The target is a polyketide cyclase from Pseudomonadota.

Target sequence: MTEFQFVTEWRISASLAEVYEAITHCLDWPKWWQGSEKVEKLVIGDTNGVGCVHRFIWKGRIPYRLIFDIRVTRIVPLAVIEGQAYGEVIGTGRWNFFHEDGMTIVRFEWHVRINRLWMNLVAPLALPLFRWNHHQIMQQGAEGLARLLHSRLEFVHTSTYSV

Starting binder sequence: SNMAERLVAFDNEELYQLLDVVRDRFESILRRAPDPRIERDLEEFLRLKADIQDRLEAGESKSSPEVREKLRRVARLVTIAFREAFRQLFN

Structure prediction before any mutation:
């Protein structure tokens, strides 16, 4: 079973609150995040948003649509959003937010295994392509967010770990 | 090949999705850089894709000798498509 660990860091010259709000309003991602094709709310969470479930439909540079649901499992306002992924990938995601020297630092941890048979079959041949596609999606998010907030994108980097 | 045997184990939905992705990879490769060798590979792939889909829709087993042989040829073309996509992106 093919598994990926990605850690992405964005540094953007915008306020912590603006960045946090843009990321938490995931229904709006298709308006500014190029690879985000559609986001649907499936379950309303508690008053803090824990337990909410959204369906994400992604279309990157590789011509296939990736569909999965995220259940929010933990929120620390302005600091952490954690969730569990299930669907065509299974695993966990965590957004971490920091503010330093007029910049908001966003660190996104994505640890998933592929839950689609044909993708697992071709993974030995296509690992660099899958990693490249994730990097492109995260780059698109950083650029879209900076544009949305009329801010400078200072840094984008994704580290990839194979299991 | 090992890939061909694994393709026989797919249900038709998984197989058809892979066939569509591979076609799209070949087309993307050719849009970026025309290449007569890759054009011939795509032509062969499209014929195999159509024939496999027609046979499976008619109820033929993926384990039949004719479908298995076509899946062996598909497995080779899958390898070509993804290796060429890698070359275009990273060289």
């Amino acid at each position: 079973m093919t598994e990926f660990q990605f850690v992405t860091e964005w540094r953007i010259s915008a306020s912590l609150a603006e960045v946090y709000e843009a990321i938490t309003h995931c229904l709006d991602w298709p308006k500014w995040w190029q690879g985000s094709e559609k986001v649907e709310k499936l379950v309303i969470g508690d008053t803090n948003g824990v337990g909410c479930v959204h369906r994400f439909i992604w279309k990157g540079r590789i011509p296939y649509r990736l569909i999965f649901d995220i259940r929010v499992t933990r929120i620390v306002p302005l600091a952490v959003i954690e969730g569990q992924a299930y669907g065509e990938v299974i695993g966990t995601g965590r957004w971490n937010f920091f503010h330093e020297d007029g910049m908001t630092i966003v660190r996104f941890e994505w640890h998933v295994r592929i839950n689609r048979l044909w993708m697992n079959l071709v993974a030995p041949l296509a690992l660099p392509l899958f990693r490249w596609n994730h990097h492109q999606i995260m780059q698109q998010g950083a650029e879209g967010l900076a544009r949305l907030l009329h801010s400078r994108l200072e840094f984008v980097h994704t580290s990839t770990y194979s299991v | 090949s090992n890939m061909a045997e694994r393709l026989v184990a797919f249900d038709n939905e998984e197989l058809y999705q892979l066939l569509d992705v591979v076609r799209d990879r070949f087309e993307s490769i050719l849009r970026r850089a025309p290449d007569p060798r890759i054009e011939r590979d795509l032509e062969e792939f499209l014929r195999l894709k159509a024939d496999i889909q027609d046979r499976l829709e008619a109820g033929e087993s993926k384990s039949s000798p004719e479908v298995r042989e076509k899946l062996r040829r598909v497995a080779r073309l899958v390898t070509i498509a993804f290796r060429e996509a890698f070359r275009q992106l990273f060289n």

All structures and binding outcomes here are computed predictions, not experimental measurements.

## Trial 1

Problem: What follows from mutating arginine 6 to leucine in the binder's first helix?

Solution: The calculation disfavors it, so the starting binder remains the working design. Arg6 rests against target Leu121, whereas the variant cannot be placed reliably. Even beside a hydrophobic residue, leucine apparently cannot replace arginine's long, polar-tipped chain.

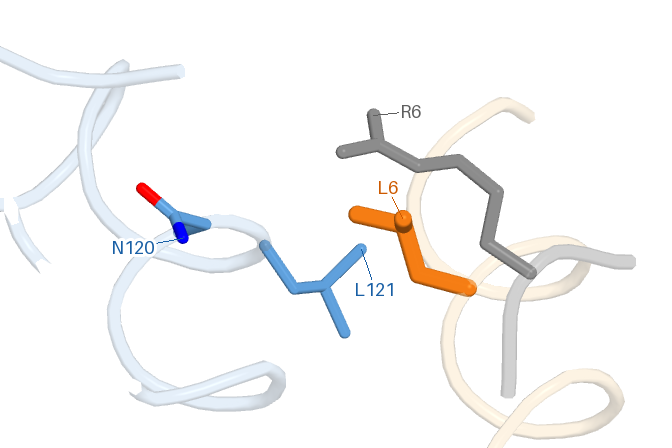
Arginine 6 to leucine, overlaid on the earlier pose near target Asn120 and Leu121, with the old side chain gray, the new orange and target residues blue. Throughout, dashed lines are the polar contacts of just the one model drawn; only those that persist from model to model count as bonds in the text.

## Trial 2

Problem: How does phenylalanine 86 to glutamate fare in the binder's fourth helix?

Solution: It is favored and enters the working design. Both side chains touch target Pro128, so the contacts do not explain the gain. Perhaps the position is exposed enough to prefer a charged group.

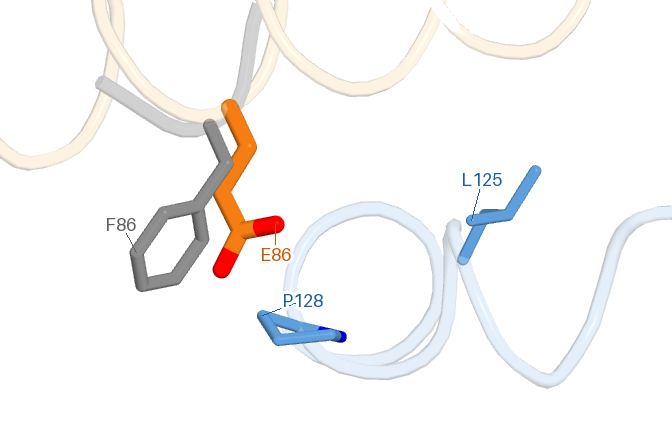
Phenylalanine 86 to glutamate, with target Leu125 and Pro128.

## Trial 3

Problem: In the binder's second helix, what does glutamate 14 to glutamine do?

Solution: This mutation is disfavored and dropped. Glutamine still touches target Leu117 and hydrogen-bonds to the backbone of target Trp118, but loses glutamate's packing and salt bridge with target Arg116. Since the shapes are similar, the negative charge probably matters.

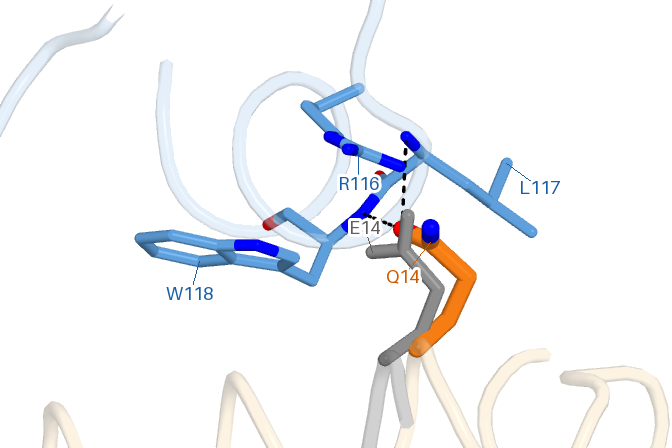
Glutamate 14 to glutamine, with target Arg116, Leu117 and Trp118.

## Trial 4

Problem: How does the binder respond to phenylalanine 10 to lysine, in the loop after its first helix?

Solution: The calculation strongly disfavors lysine, and phenylalanine stays. The ring nestles against target Leu117, Trp118 and Leu121, while the variant has no dependable pose. Burying a charge in this hydrophobic patch is likely costly.

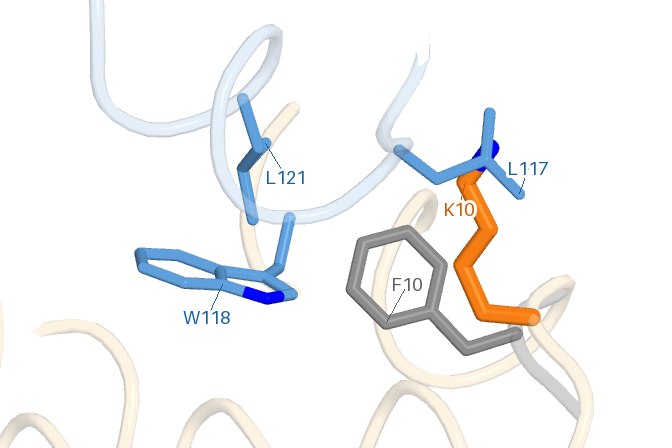
Phenylalanine 10 to lysine, overlaid on the earlier pose near target Leu117, Trp118 and Leu121.

## Trial 5

Problem: What comes of leucine 18 to phenylalanine in the binder's second helix?

Solution: It is disfavored, so leucine remains. Leucine touches target Trp118, and the ring additionally reaches target Leu121 and Val122. However, binder Glu14 loses its salt bridge to target Arg116, and binder Glu14 and Gln17 lose their hydrogen bonds to Trp118. The extra bulk seems to disturb its polar neighbors.

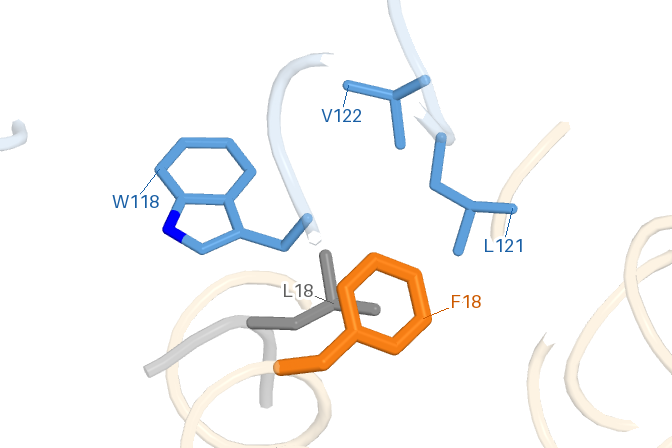
Leucine 18 to phenylalanine, with target Trp118, Leu121 and Val122.

## Trial 6

Problem: At the same binder position, what about leucine 18 to alanine?

Solution: Alanine is strongly disfavored and is not kept. No trustworthy complex emerges, possibly because a methyl group is too short to replace leucine's packing against target Trp118.

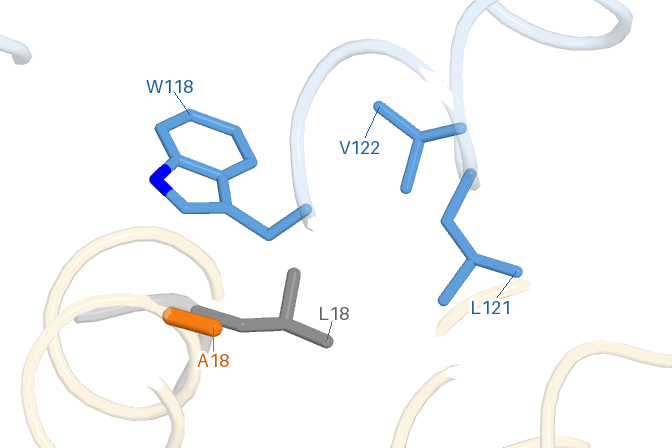
Leucine 18 to alanine, overlaid on the earlier pose near target Trp118, Leu121 and Val122.

## Trial 7

Problem: How does glutamate 14 to tryptophan fare in the binder's second helix?

Solution: The calculation disfavors it heavily, leaving glutamate in place. The variant's position on the target is uncertain. Tryptophan cannot form glutamate's salt bridge with target Arg116, and it may crowd the backbone of target Trp118.

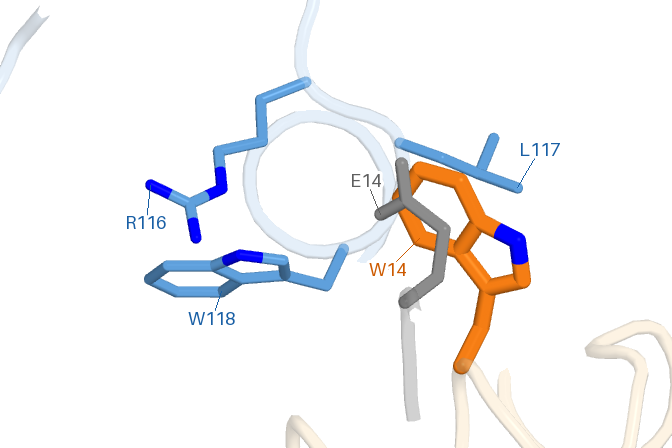
Glutamate 14 to tryptophan, with target Arg116, Leu117 and Trp118.

## Trial 8

Problem: What does phenylalanine 10 to leucine do in the binder's loop?

Solution: It is strongly favored and joins the working design. Leucine meets the same target residues as the ring: Leu117, Trp118 and Leu121. Elsewhere, binder Leu18 gains contact with target Val122, while binder Leu89 loses target Leu129. The smaller side chain may let the surfaces settle together, though these shifts hardly explain so large a gain.

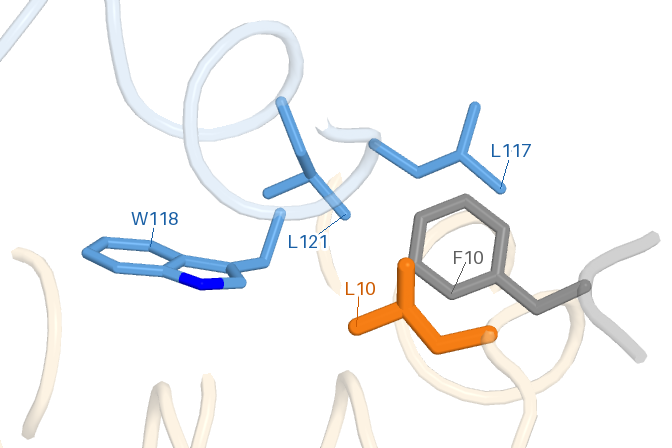
Phenylalanine 10 to leucine, with target Leu117, Trp118 and Leu121.

## Trial 9

Problem: What is the effect of arginine 25 to isoleucine in the binder's second helix?

Solution: The calculation favors isoleucine, which is carried forward. Arginine lies against target Leu129, whereas isoleucine meets target Pro63. A compact hydrophobic side chain plausibly suits the nonpolar ring of this loop proline.

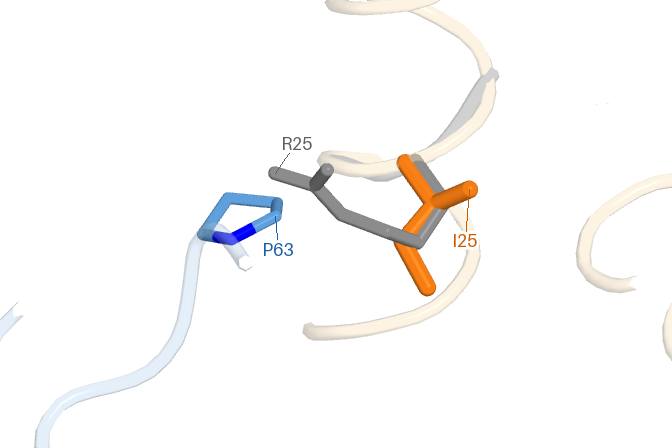
Arginine 25 to isoleucine near target Pro63, with the old binder overlaid on the new pose.

## Trial 10

Problem: In the binder's fourth helix, what follows from leucine 89 to phenylalanine?

Solution: The calculation is essentially indifferent, and leucine stays. Either residue contacts target Leu129 and Trp132 in this comparison. Binder Phe90 gains contact with Leu129 as binder Glu86 loses it, which may be an even trade.

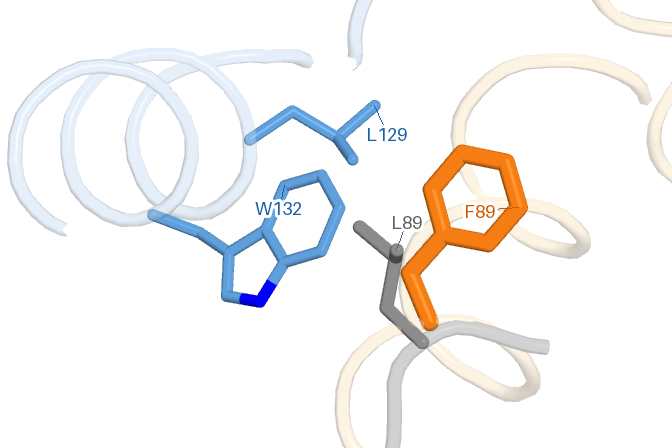
Leucine 89 to phenylalanine, with target Leu129 and Trp132.

## Trial 11

Problem: How does leucine 7 to phenylalanine fare in the binder's first helix?

Solution: It is about neutral, so the working design is unchanged. Both residues lean on target Leu121, suggesting that either hydrophobic shape serves. A new contact between binder Ala85 and target Leu129 brings no evident net benefit.

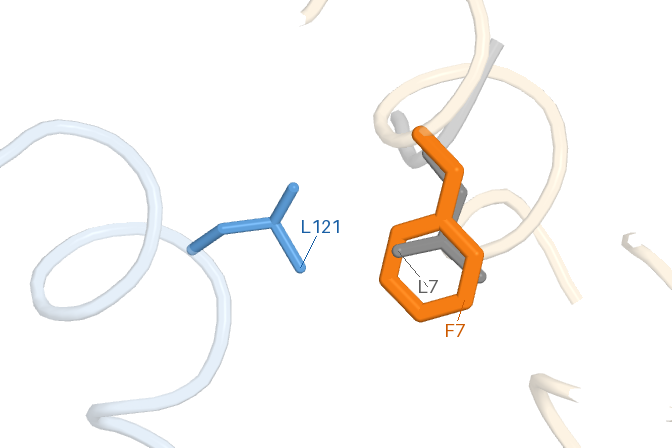
Leucine 7 to phenylalanine, with target Leu121.

## Trial 12

Problem: What comes of glutamate 14 to valine in the binder's second helix?

Solution: Valine is strongly disfavored and discarded, with no reliable pose. Its side chain can reproduce neither the salt bridge to target Arg116 nor the hydrogen bond to target Trp118's backbone. Glutamine keeps that hydrogen bond, which may explain its milder penalty.

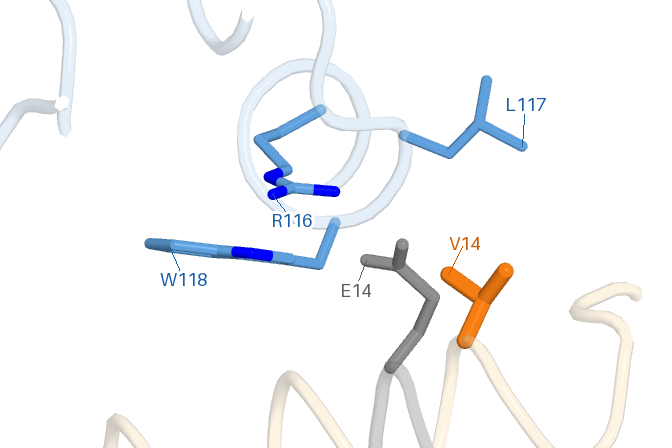
Glutamate 14 to valine, with target Arg116, Leu117 and Trp118.

## Trial 13

Problem: One turn along that helix, what does leucine 18 to valine do?

Solution: The calculation disfavors it by a wide margin, and leucine is retained. Leu18 touches target Trp118 and Val122, while the variant's placement is unresolved. With alanine and phenylalanine also disfavored, the site appears to need leucine's particular reach and shape.

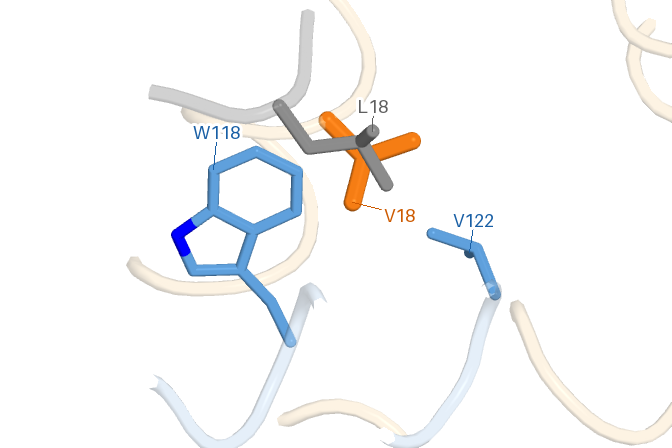
Leucine 18 to valine, with target Trp118 and Val122.

## Trial 14

Problem: How does the binder respond to alanine 85 to leucine in its fourth helix?

Solution: This mutation is favored and adopted. Alanine makes no consistent target contact, but leucine reaches target Leu129. Binder Arg83 also gains target Leu125, while binder Glu86 loses target Pro128. Covering more hydrophobic surface probably accounts for the improvement.

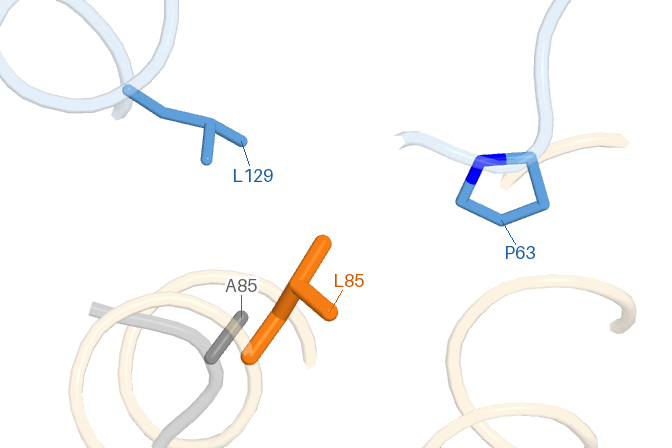
Alanine 85 to leucine, with target Pro63 and Leu129.

## Trial 15

Problem: At the adjacent binder position, what follows from glutamate 86 to arginine?

Solution: Neither charge is clearly favored, so glutamate stays. Arginine keeps the contact with target Leu129 and adds a hydrogen bond to the backbone of target Leu125. Losses elsewhere may offset this, as binder Phe82 leaves Leu129 and binder Arg83 leaves Leu125.

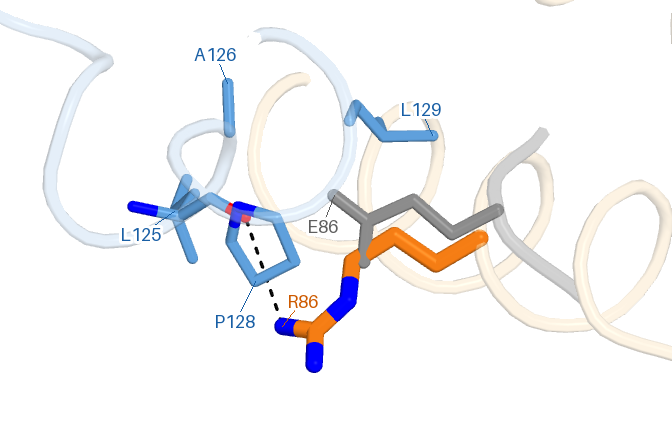
Glutamate 86 to arginine, with target Leu125, Ala126, Pro128 and Leu129.

## Trial 16

Problem: What does glutamate 86 to phenylalanine, restoring the binder's starting residue, do now?

Solution: The calculation disfavors it, and glutamate remains. The ring touches target Pro128 as well as Leu129, but binder Phe82 and Leu85 lose Leu129, and binder Phe90 loses Pro128. Here phenylalanine seems to compete with its neighbors for the same surface.

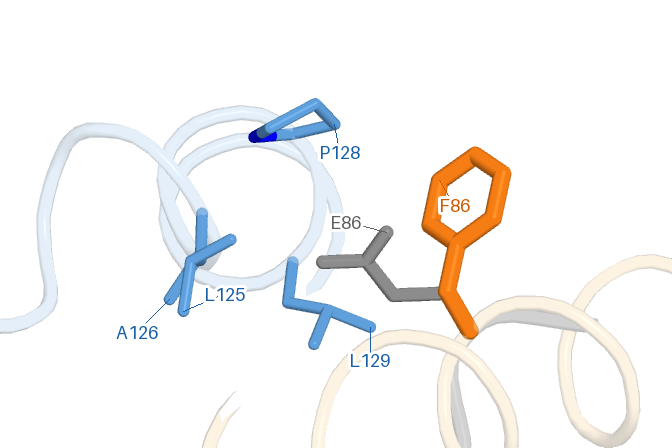
Glutamate 86 to phenylalanine, with target Leu125, Ala126, Pro128 and Leu129.

## Trial 17

Problem: How does leucine 10 to methionine fare in the binder's loop?

Solution: Methionine is disfavored and set aside. It keeps target Trp118 and Leu121 but loses Leu117. Binder Leu18 also parts from target Val122, and binder Phe82 and Arg83 from target Leu125. Leucine's compact, branched shape may seat the whole binder better.

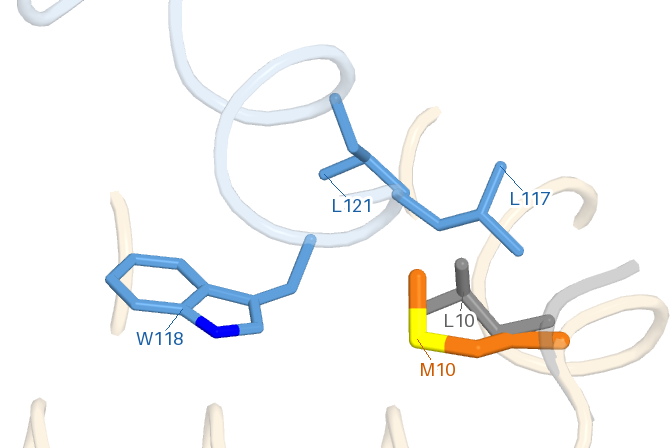
Leucine 10 to methionine, with target Leu117, Trp118 and Leu121.

## What the predictions favor

The best design combines phenylalanine 10 to leucine, arginine 25 to isoleucine, alanine 85 to leucine and phenylalanine 86 to glutamate. It is strongly favored over the start, and its interface is predicted with confidence.

Best binder sequence: SNMAERLVALDNEELYQLLDVVRDIFESILRRAPDPRIERDLEEFLRLKADIQDRLEAGESKSSPEVREKLRRVARLVTIAFRELERQLFN

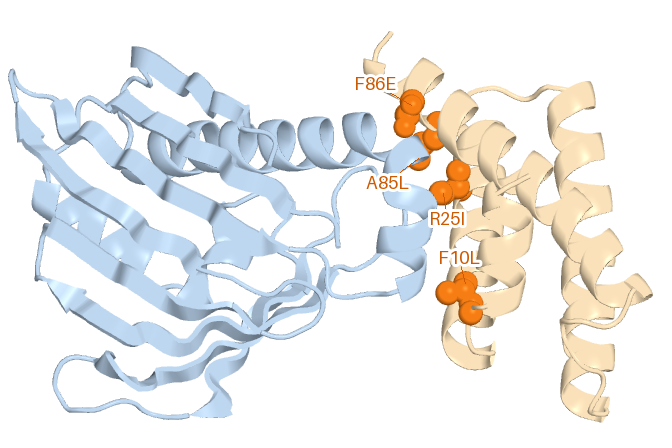
The whole final complex, with the target pale blue, the binder pale orange and side chains that differ from the start as orange spheres.

The predictions favor a binder that covers the target's hydrophobic helical surface from Leu117 to Trp132 and pairs with its Arg116. The most sensitive binder positions tested are 10, which prefers leucine against target Leu117, Trp118 and Leu121; 14, which prefers glutamate for its salt bridge and backbone hydrogen bonds; and 18, which prefers leucine against target Trp118 and Val122.

Around these, the calculation favors binder Arg6 beside target Leu121, binder Ile25 against target Pro63, binder Leu85 against target Leu129, and glutamate or arginine at binder position 86. Binder positions 7 and 89 accept leucine or phenylalanine. Binder Gln17, Val21, Phe82 and Phe90 also line the modelled interface but are untested.

The changes to avoid in the binder are leucine at 6, lysine or a swap to methionine or phenylalanine at 10, loss of the negative charge at 14, a smaller or bulkier residue at 18, and phenylalanine at 86.